# A helical minibinder against ribosomal protein bS16

A phenylalanine on a β-strand, with leucine, methionine and proline nearby, marks the site addressed here on small ribosomal subunit protein bS16 from the Patescibacteria group. All structures and outcomes below were computed by structure prediction, and binding was never measured.

Target: MSASIRLSMMGKKKQPIFRIVVSETRYKRDGRPAAILGTYNPNITPPKLSLDKEAFEKWVKRGAIISDGLRKILPASPKRGEPEKNI

Starting binder (94 residues): SEEEERERLEQFKKEAYELYKRYKSKIDNPRVETLIAIMKEMLDDADDLEEVEDILEGMKSIAKNSLAGTEEALRIIEEYKREAKELYERFKNQ

Predicted structure:
Amino acid sequence: MSASIRLSMMGKKKQPIFRIVVSETRYKRDGRPAAILGTYNPNITPPKLSLDKEAFEKWVKRGAIISDGLRKILPASPKRGEPEKNI
Amino acid sequence: SEEEERERLEQFKKEAYELYKRYKSKIDNPRVETLIAIMKEMLDDADDLEEVEDILEGMKSIAKNSLAGTEEALRIIEEYKREAKELYERFKNQ
């Protein structure tokens, strides 16, 4: 059984914010996520990512596929003591 | 009619992926690449033209808010947006 972790746009058109959701690929796009893991606000600099890291890692260990869009906003490694540093 | 609709949707996804690949390959700006990837991901899940227009307007707003001062990046995003909308209209309105 496979699931994906992906972005879901919230309905505000002028300043969209994204939820990070788990969708089961079998049930596709009916708007019913298996879990909500966080949010991503790209309207500010630096962009703000809020992620339930523990839940995210559990889903990844269970084989969830990370979408391309989400993969590009995730930290590349846990090397930072500070979250995006002082950028 | 159902099979014809499925074939149109599959063709749309195939062409949308090729469009994304073309823009991904010519972008050196990671912020622009990220926005294009997000836009492609959102468009894959869109169910009608209104939803597509909401996605494209939102991504334009994000580009203006977060890429201000990088005019080339804004131009690339606008070009991708235009092509993606034209592609979607061709497949969903037919």

The binder's second and third helices covered this patch around target F18, bordered by the target's basic R6, K13, K14 and K72. Each design was made from, and compared with, the best design so far.

## 1. A37L/M42Q/I55V

In helix 2, A37 lay against target K72, and M42 against target L7, M9 and F18, while I55 in helix 3 grazed target M9. The three edits gave a predicted gain and were kept. L37 spread across target D68, G69 and K72. Q42 stayed against target F18 and hydrogen-bonded to the target backbone at L7 and M9, while V55 remained peripheral. Broader packing and an amide suited to a strand's backbone may both have helped.

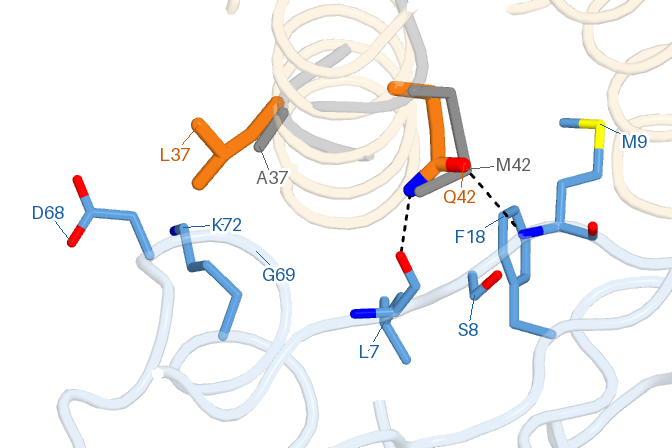
M42Q and A37L near target L7, M9, F18, D68, G69 and K72, with old side chains gray, new ones orange and target residues blue. Here and below, any dashes link polar atoms that lie close in one sampled model; some don't hold up in repeat predictions, and the text doesn't count them.

## 2. E41D/N65I

E41 hydrogen-bonded to target S67 and the backbone of D68 and G69, and N65 in helix 3 to target N43 and the backbone of K14. A loss was predicted, and the pair was dropped. The shorter D41 kept target S67 and made a backbone hydrogen bond with R6, but lost D68 and G69. I65 only packed on target N43. Either set of missing hydrogen bonds could explain the result.

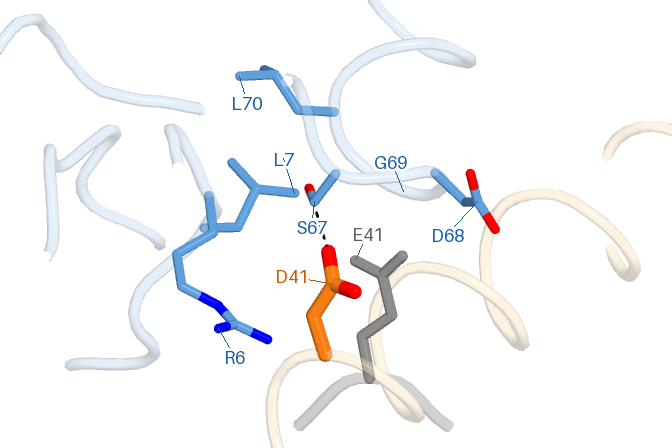
E41D beside target R6, S67, D68 and G69.

## 3. I38M

I38, in helix 2, sat against target L7, F18 and G69. Methionine brought a predicted loss, so isoleucine stayed. M38 touched target Y40 in place of G69, and binder N65 lost its bond to the target K14 backbone. A compact, branched side chain probably fitted this hydrophobic patch better than a long, flexible one.

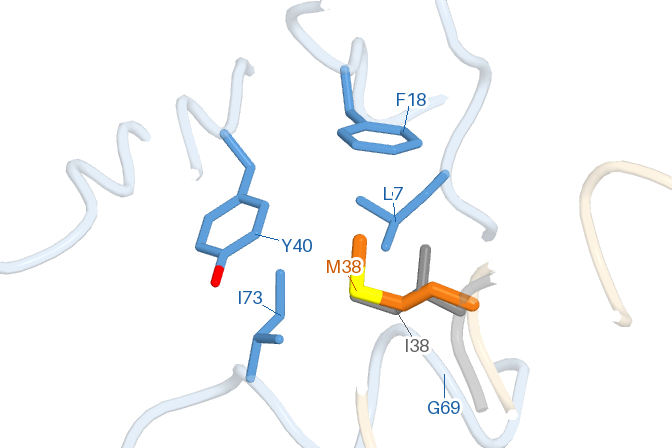
I38M among target L7, F18, Y40 and G69.

## 4. R31Q/E53Y/V55I

R31 in helix 2 brushed target T45, V55 brushed target M9, and E53 had no lasting target contact. The set was discarded after a predicted loss. Q31 grazed target P47, Y53 remained unengaged, and I55 packed on target M9. Binder L37 slipped off target D68 and G69, which may have outweighed that added packing.

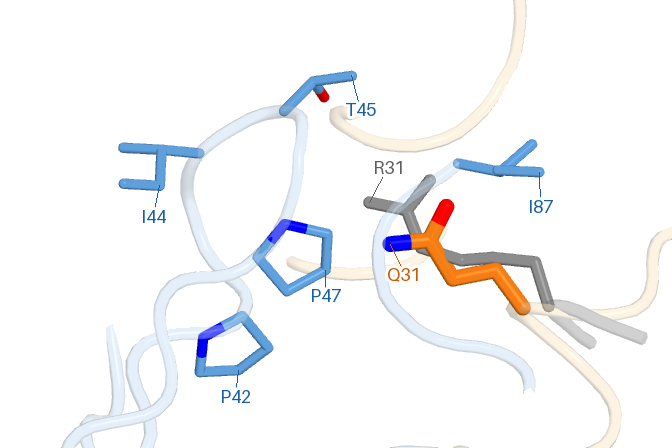
R31Q near target P42, T45 and P47.

## 5. D45Y/A84I

D45, late in helix 2, formed a salt bridge with target R6, whereas A84 in helix 4 was off the interface. This design produced a predicted gain and became the best so far. Y45 packed on target R6, binder T34 regained contact with target K72, and I84 made no target contact. An aromatic ring can lie along an arginine and may have served better than the salt bridge, although an indirect effect of I84 remained possible.

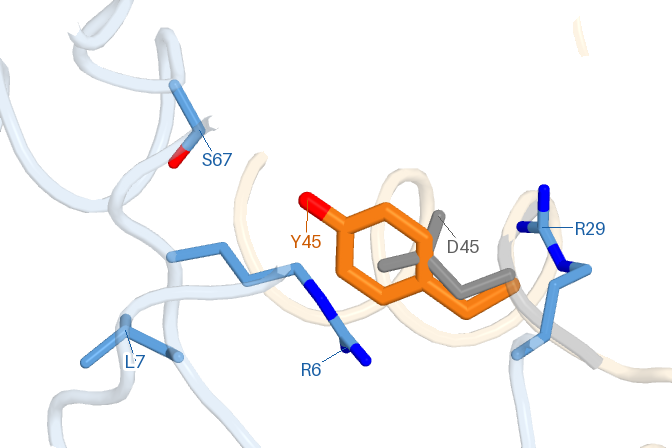
D45Y beside target R6 and L7.

## 6. R31G/M39L/Q42M

R31 now hydrogen-bonded to target T45. M39 and Q42 both touched target F18, with Q42 also bonding to the target backbone at L7 and M9. The predicted loss was large, and the edits were rejected. The binder could not be placed reliably. Glycine and methionine cannot make the former side-chain hydrogen bonds, and glycine tends to weaken helices, but no single cause was isolated.

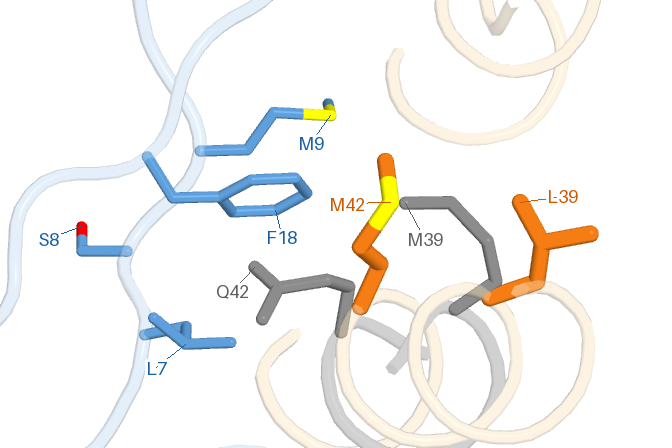
Q42M and M39L, laid onto the earlier design's pose, near target L7, M9 and F18.

## 7. Y45R/S66N

Y45 rested on target R6, and S66 in helix 3 on target N43. A large predicted loss ruled out this pair, which left no dependable model of the complex. R45 would have set a positive charge against target R6, and N66 may have crowded the target loop.

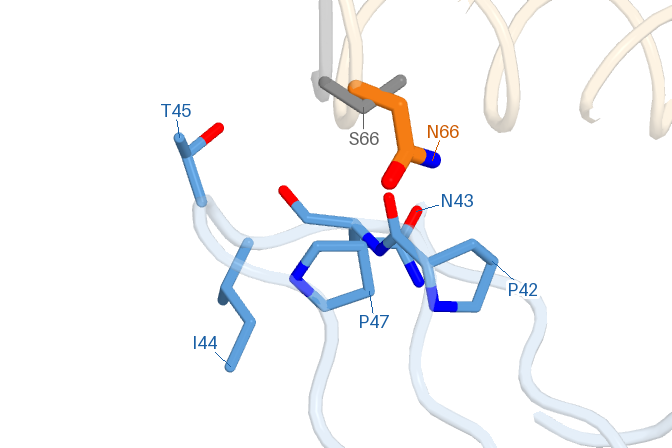
S66N, laid onto the earlier design's pose, beside target P42, N43 and T45.

## 8. M39F/E41S

M39 contacted target F18, while E41 bonded to target S67 and the backbone of D68 and G69. Together the edits caused a large predicted loss and were set aside. How the binder would sit became uncertain. Serine was probably too short to replace glutamate's bonds, and a rigid ring at 39 may have fitted poorly against target F18.

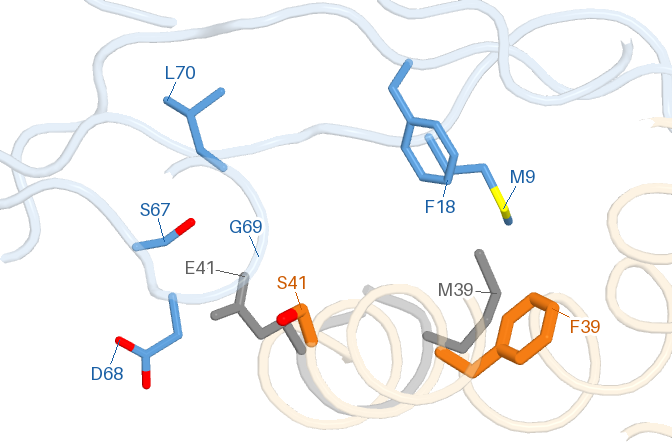
E41S and M39F, laid onto the earlier design's pose, near target F18, S67, D68 and G69.

## 9. E33H/Y45F

E33 in helix 2 made a salt bridge with target K72, and Y45 packed on target R6. The outcome was a predicted loss, so both residues were retained. H33 hardly reached target K72, and binder T34 lost contact with it, while F45 still lay on target R6. The broken salt bridge was the likelier cause, though tyrosine's hydroxyl may also have mattered.

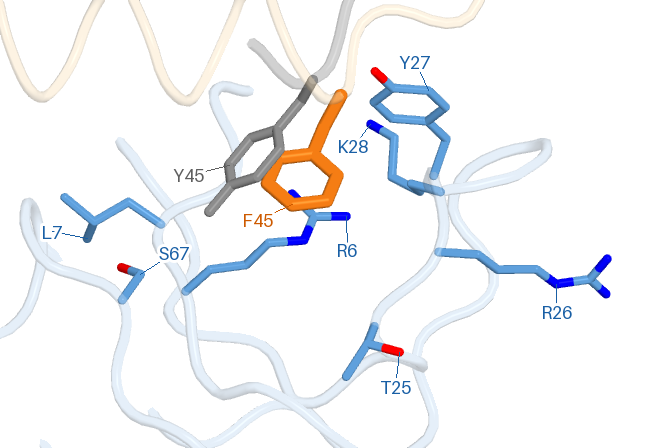
Y45F beside target R6 and L7.

## 10. I38T/E41Y/E57R

I38 packed on target L7, F18 and G69, E41 bonded to target S67, D68 and G69, and E57 in helix 3 skimmed target K13. This design was abandoned with a large predicted loss. The binder moved to a different position, with T38 against target I65 and I66, Y41 among target F56, I66, L74 and P78, and R57 free. Changing a hydrophobic anchor and a polar anchor together probably undermined the original arrangement.

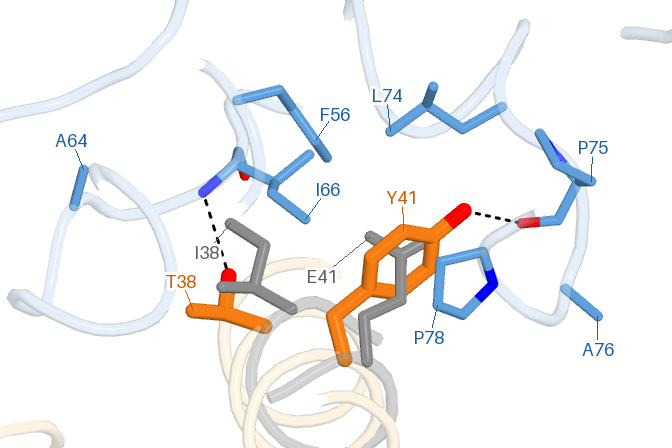
E41Y and I38T near target F56, I66, L74 and P78, with the old binder laid onto the new pose.

## 11. S66A

S66 lay against target N43. Alanine yielded a predicted gain and was carried forward. A66 only lightly touched target P42, N43 and T45, but binder R31 gained hydrogen bonds to the target backbone at P42 and I44, and binder M59 packed on target M9. Q42 lost its bond to the target M9 backbone. A small, helix-favoring residue may have let the binder settle against the loop.

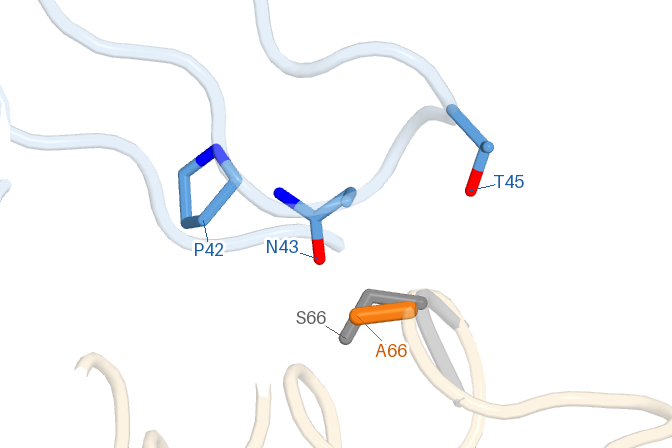
S66A facing target P42, N43 and T45.

## 12. D48S/D54E

The loop residue D48 had no steady target contact, and D54 in helix 3 formed a salt bridge with target K12. These edits led to a predicted loss and were not adopted. E54 kept the bridge and S48 stayed unengaged, yet binder R31 lost its bonds to target P42, I44 and T45. The longer acid may have shifted the binder, although the local contacts did not explain this distant effect.

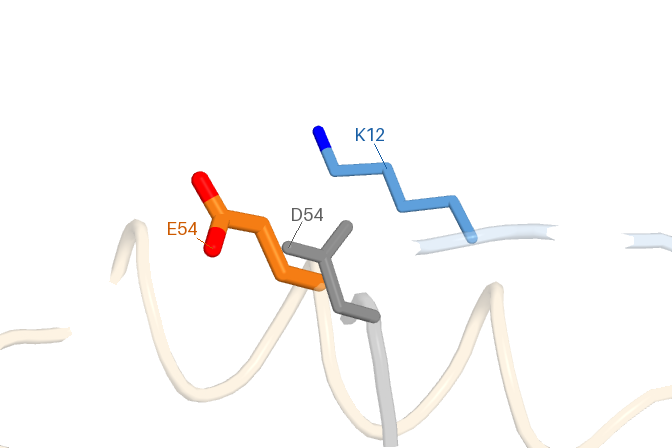
D54E beside target K12.

## 13. Q11K/T70Q

Neither Q11 in helix 1 nor T70 in a loop had a persistent target contact. The pair gave a predicted gain, making this the best design so far. Both new residues also stayed off the interface, so the contacts offered no explanation.

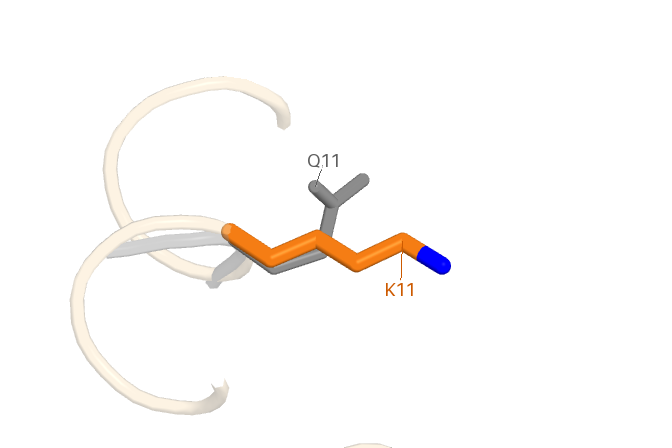
Q11K, with no target residue close enough to draw.

## 14. I62H/A66F

I62 in helix 3 packed on target P16, F18 and P42, while A66 skirted target P42, N43 and T45. A large loss was predicted, and neither edit was kept. No trustworthy placement emerged. Polar histidine probably suited the nonpolar patch poorly, and phenylalanine may have been too bulky beside the loop.

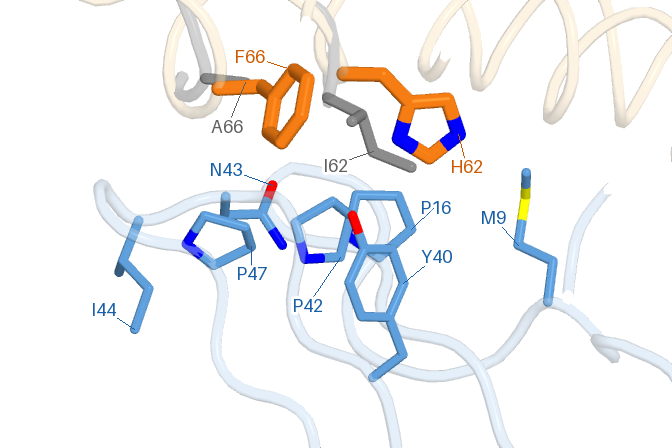
I62H and A66F, laid onto the earlier design's pose, near target P16, P42 and N43.

## 15. F91Y

F91 in helix 4 lay outside the interface. Tyrosine produced no clear predicted change and was not taken up. Its added hydroxyl found no target partner, consistent with that result.

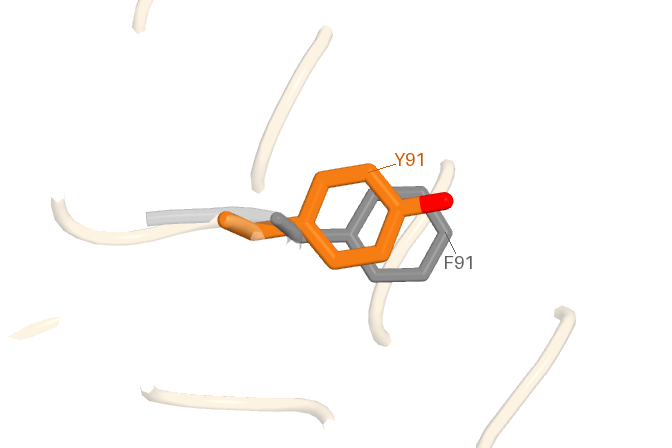
F91Y, with no target residue close enough to draw.

## 16. D28K

D28, in a binder loop, made no stable contact with the target. The prediction was essentially unchanged, so aspartate remained. K28 was equally unengaged, suggesting that charge mattered little here.

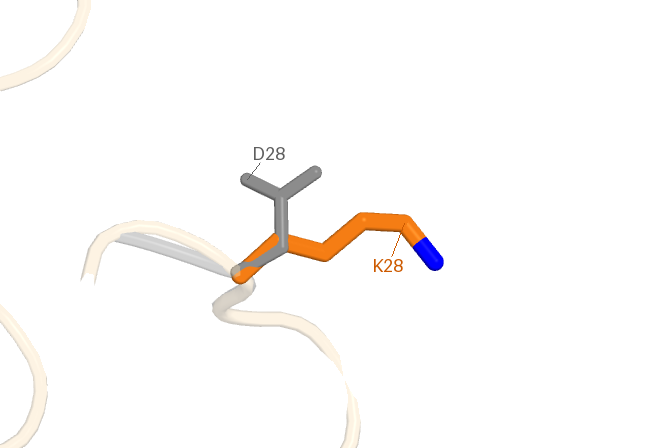
D28K, with no target residue close enough to draw.

## 17. E7R/D48S

E7 in helix 1 and D48 in a loop both lacked steady target contacts. With neither a predicted gain nor a loss to speak of, the edits were left out. The new residues stayed off the interface, while packing contacts elsewhere came and went. Tolerance of D48S here pointed toward D54E as the cause of the loss in design 12.

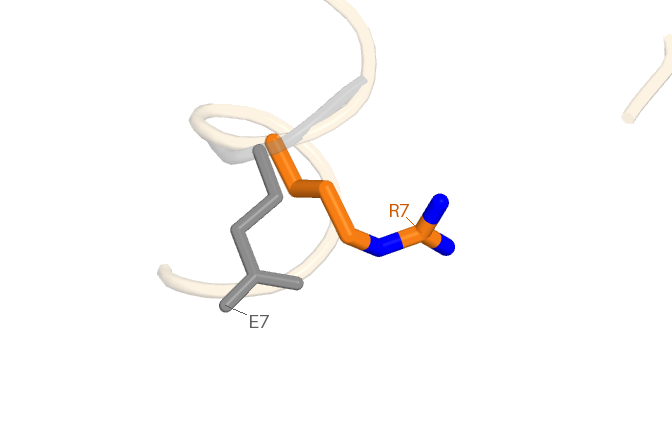
E7R, with no target residue close enough to draw.

## The best design and what the target wants

Design 13 was the best overall, carrying Q11K/A37L/M42Q/I55V/D45Y/S66A/T70Q/A84I. It showed a large predicted gain over the start and a confidently modelled interface.

Final binder: SEEEERERLEKFKKEAYELYKRYKSKIDNPRVETLILIMKEQLDYADDLEEVEDVLEGMKSIAKNALAGQEEALRIIEEYKREIKELYERFKNQ

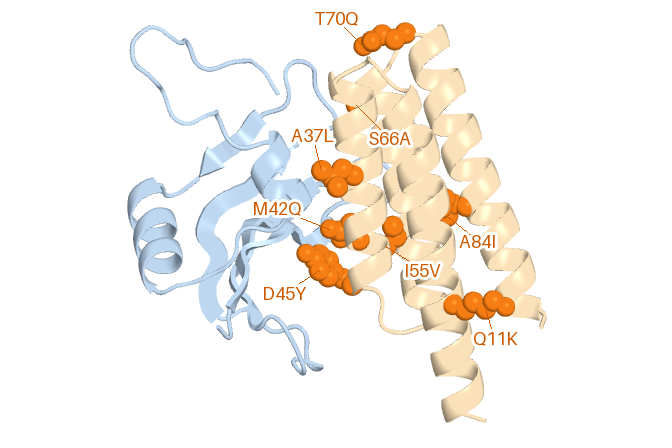
The final complex, with the target pale blue, the binder pale orange and side chains that differ from the start as orange spheres.

The predictions favored a hydrophobic center, with branched binder I38 and I62 over target L7, P16, F18 and P42, supported by methionines at 39 and 59. Around it they favored polar side chains able to reach the target backbone: binder E41 at target D68 and G69, Q42 at L7, R31 at P42 and I44, and N65 at K14. Target K72 was best met by an acid at binder 33 and leucine at 37, target R6 by tyrosine at 45, and the loop around target N43 by a small alanine at 66.

The predictions disfavored shortening or enlarging binder E41, flexible or polar replacements for I38, a polar residue at 62, bulk at 66, a longer acid at 54 and a positive charge facing target R6. Only I38M and S66A were tested alone at the interface, so the other preferences remain inferences from combined edits.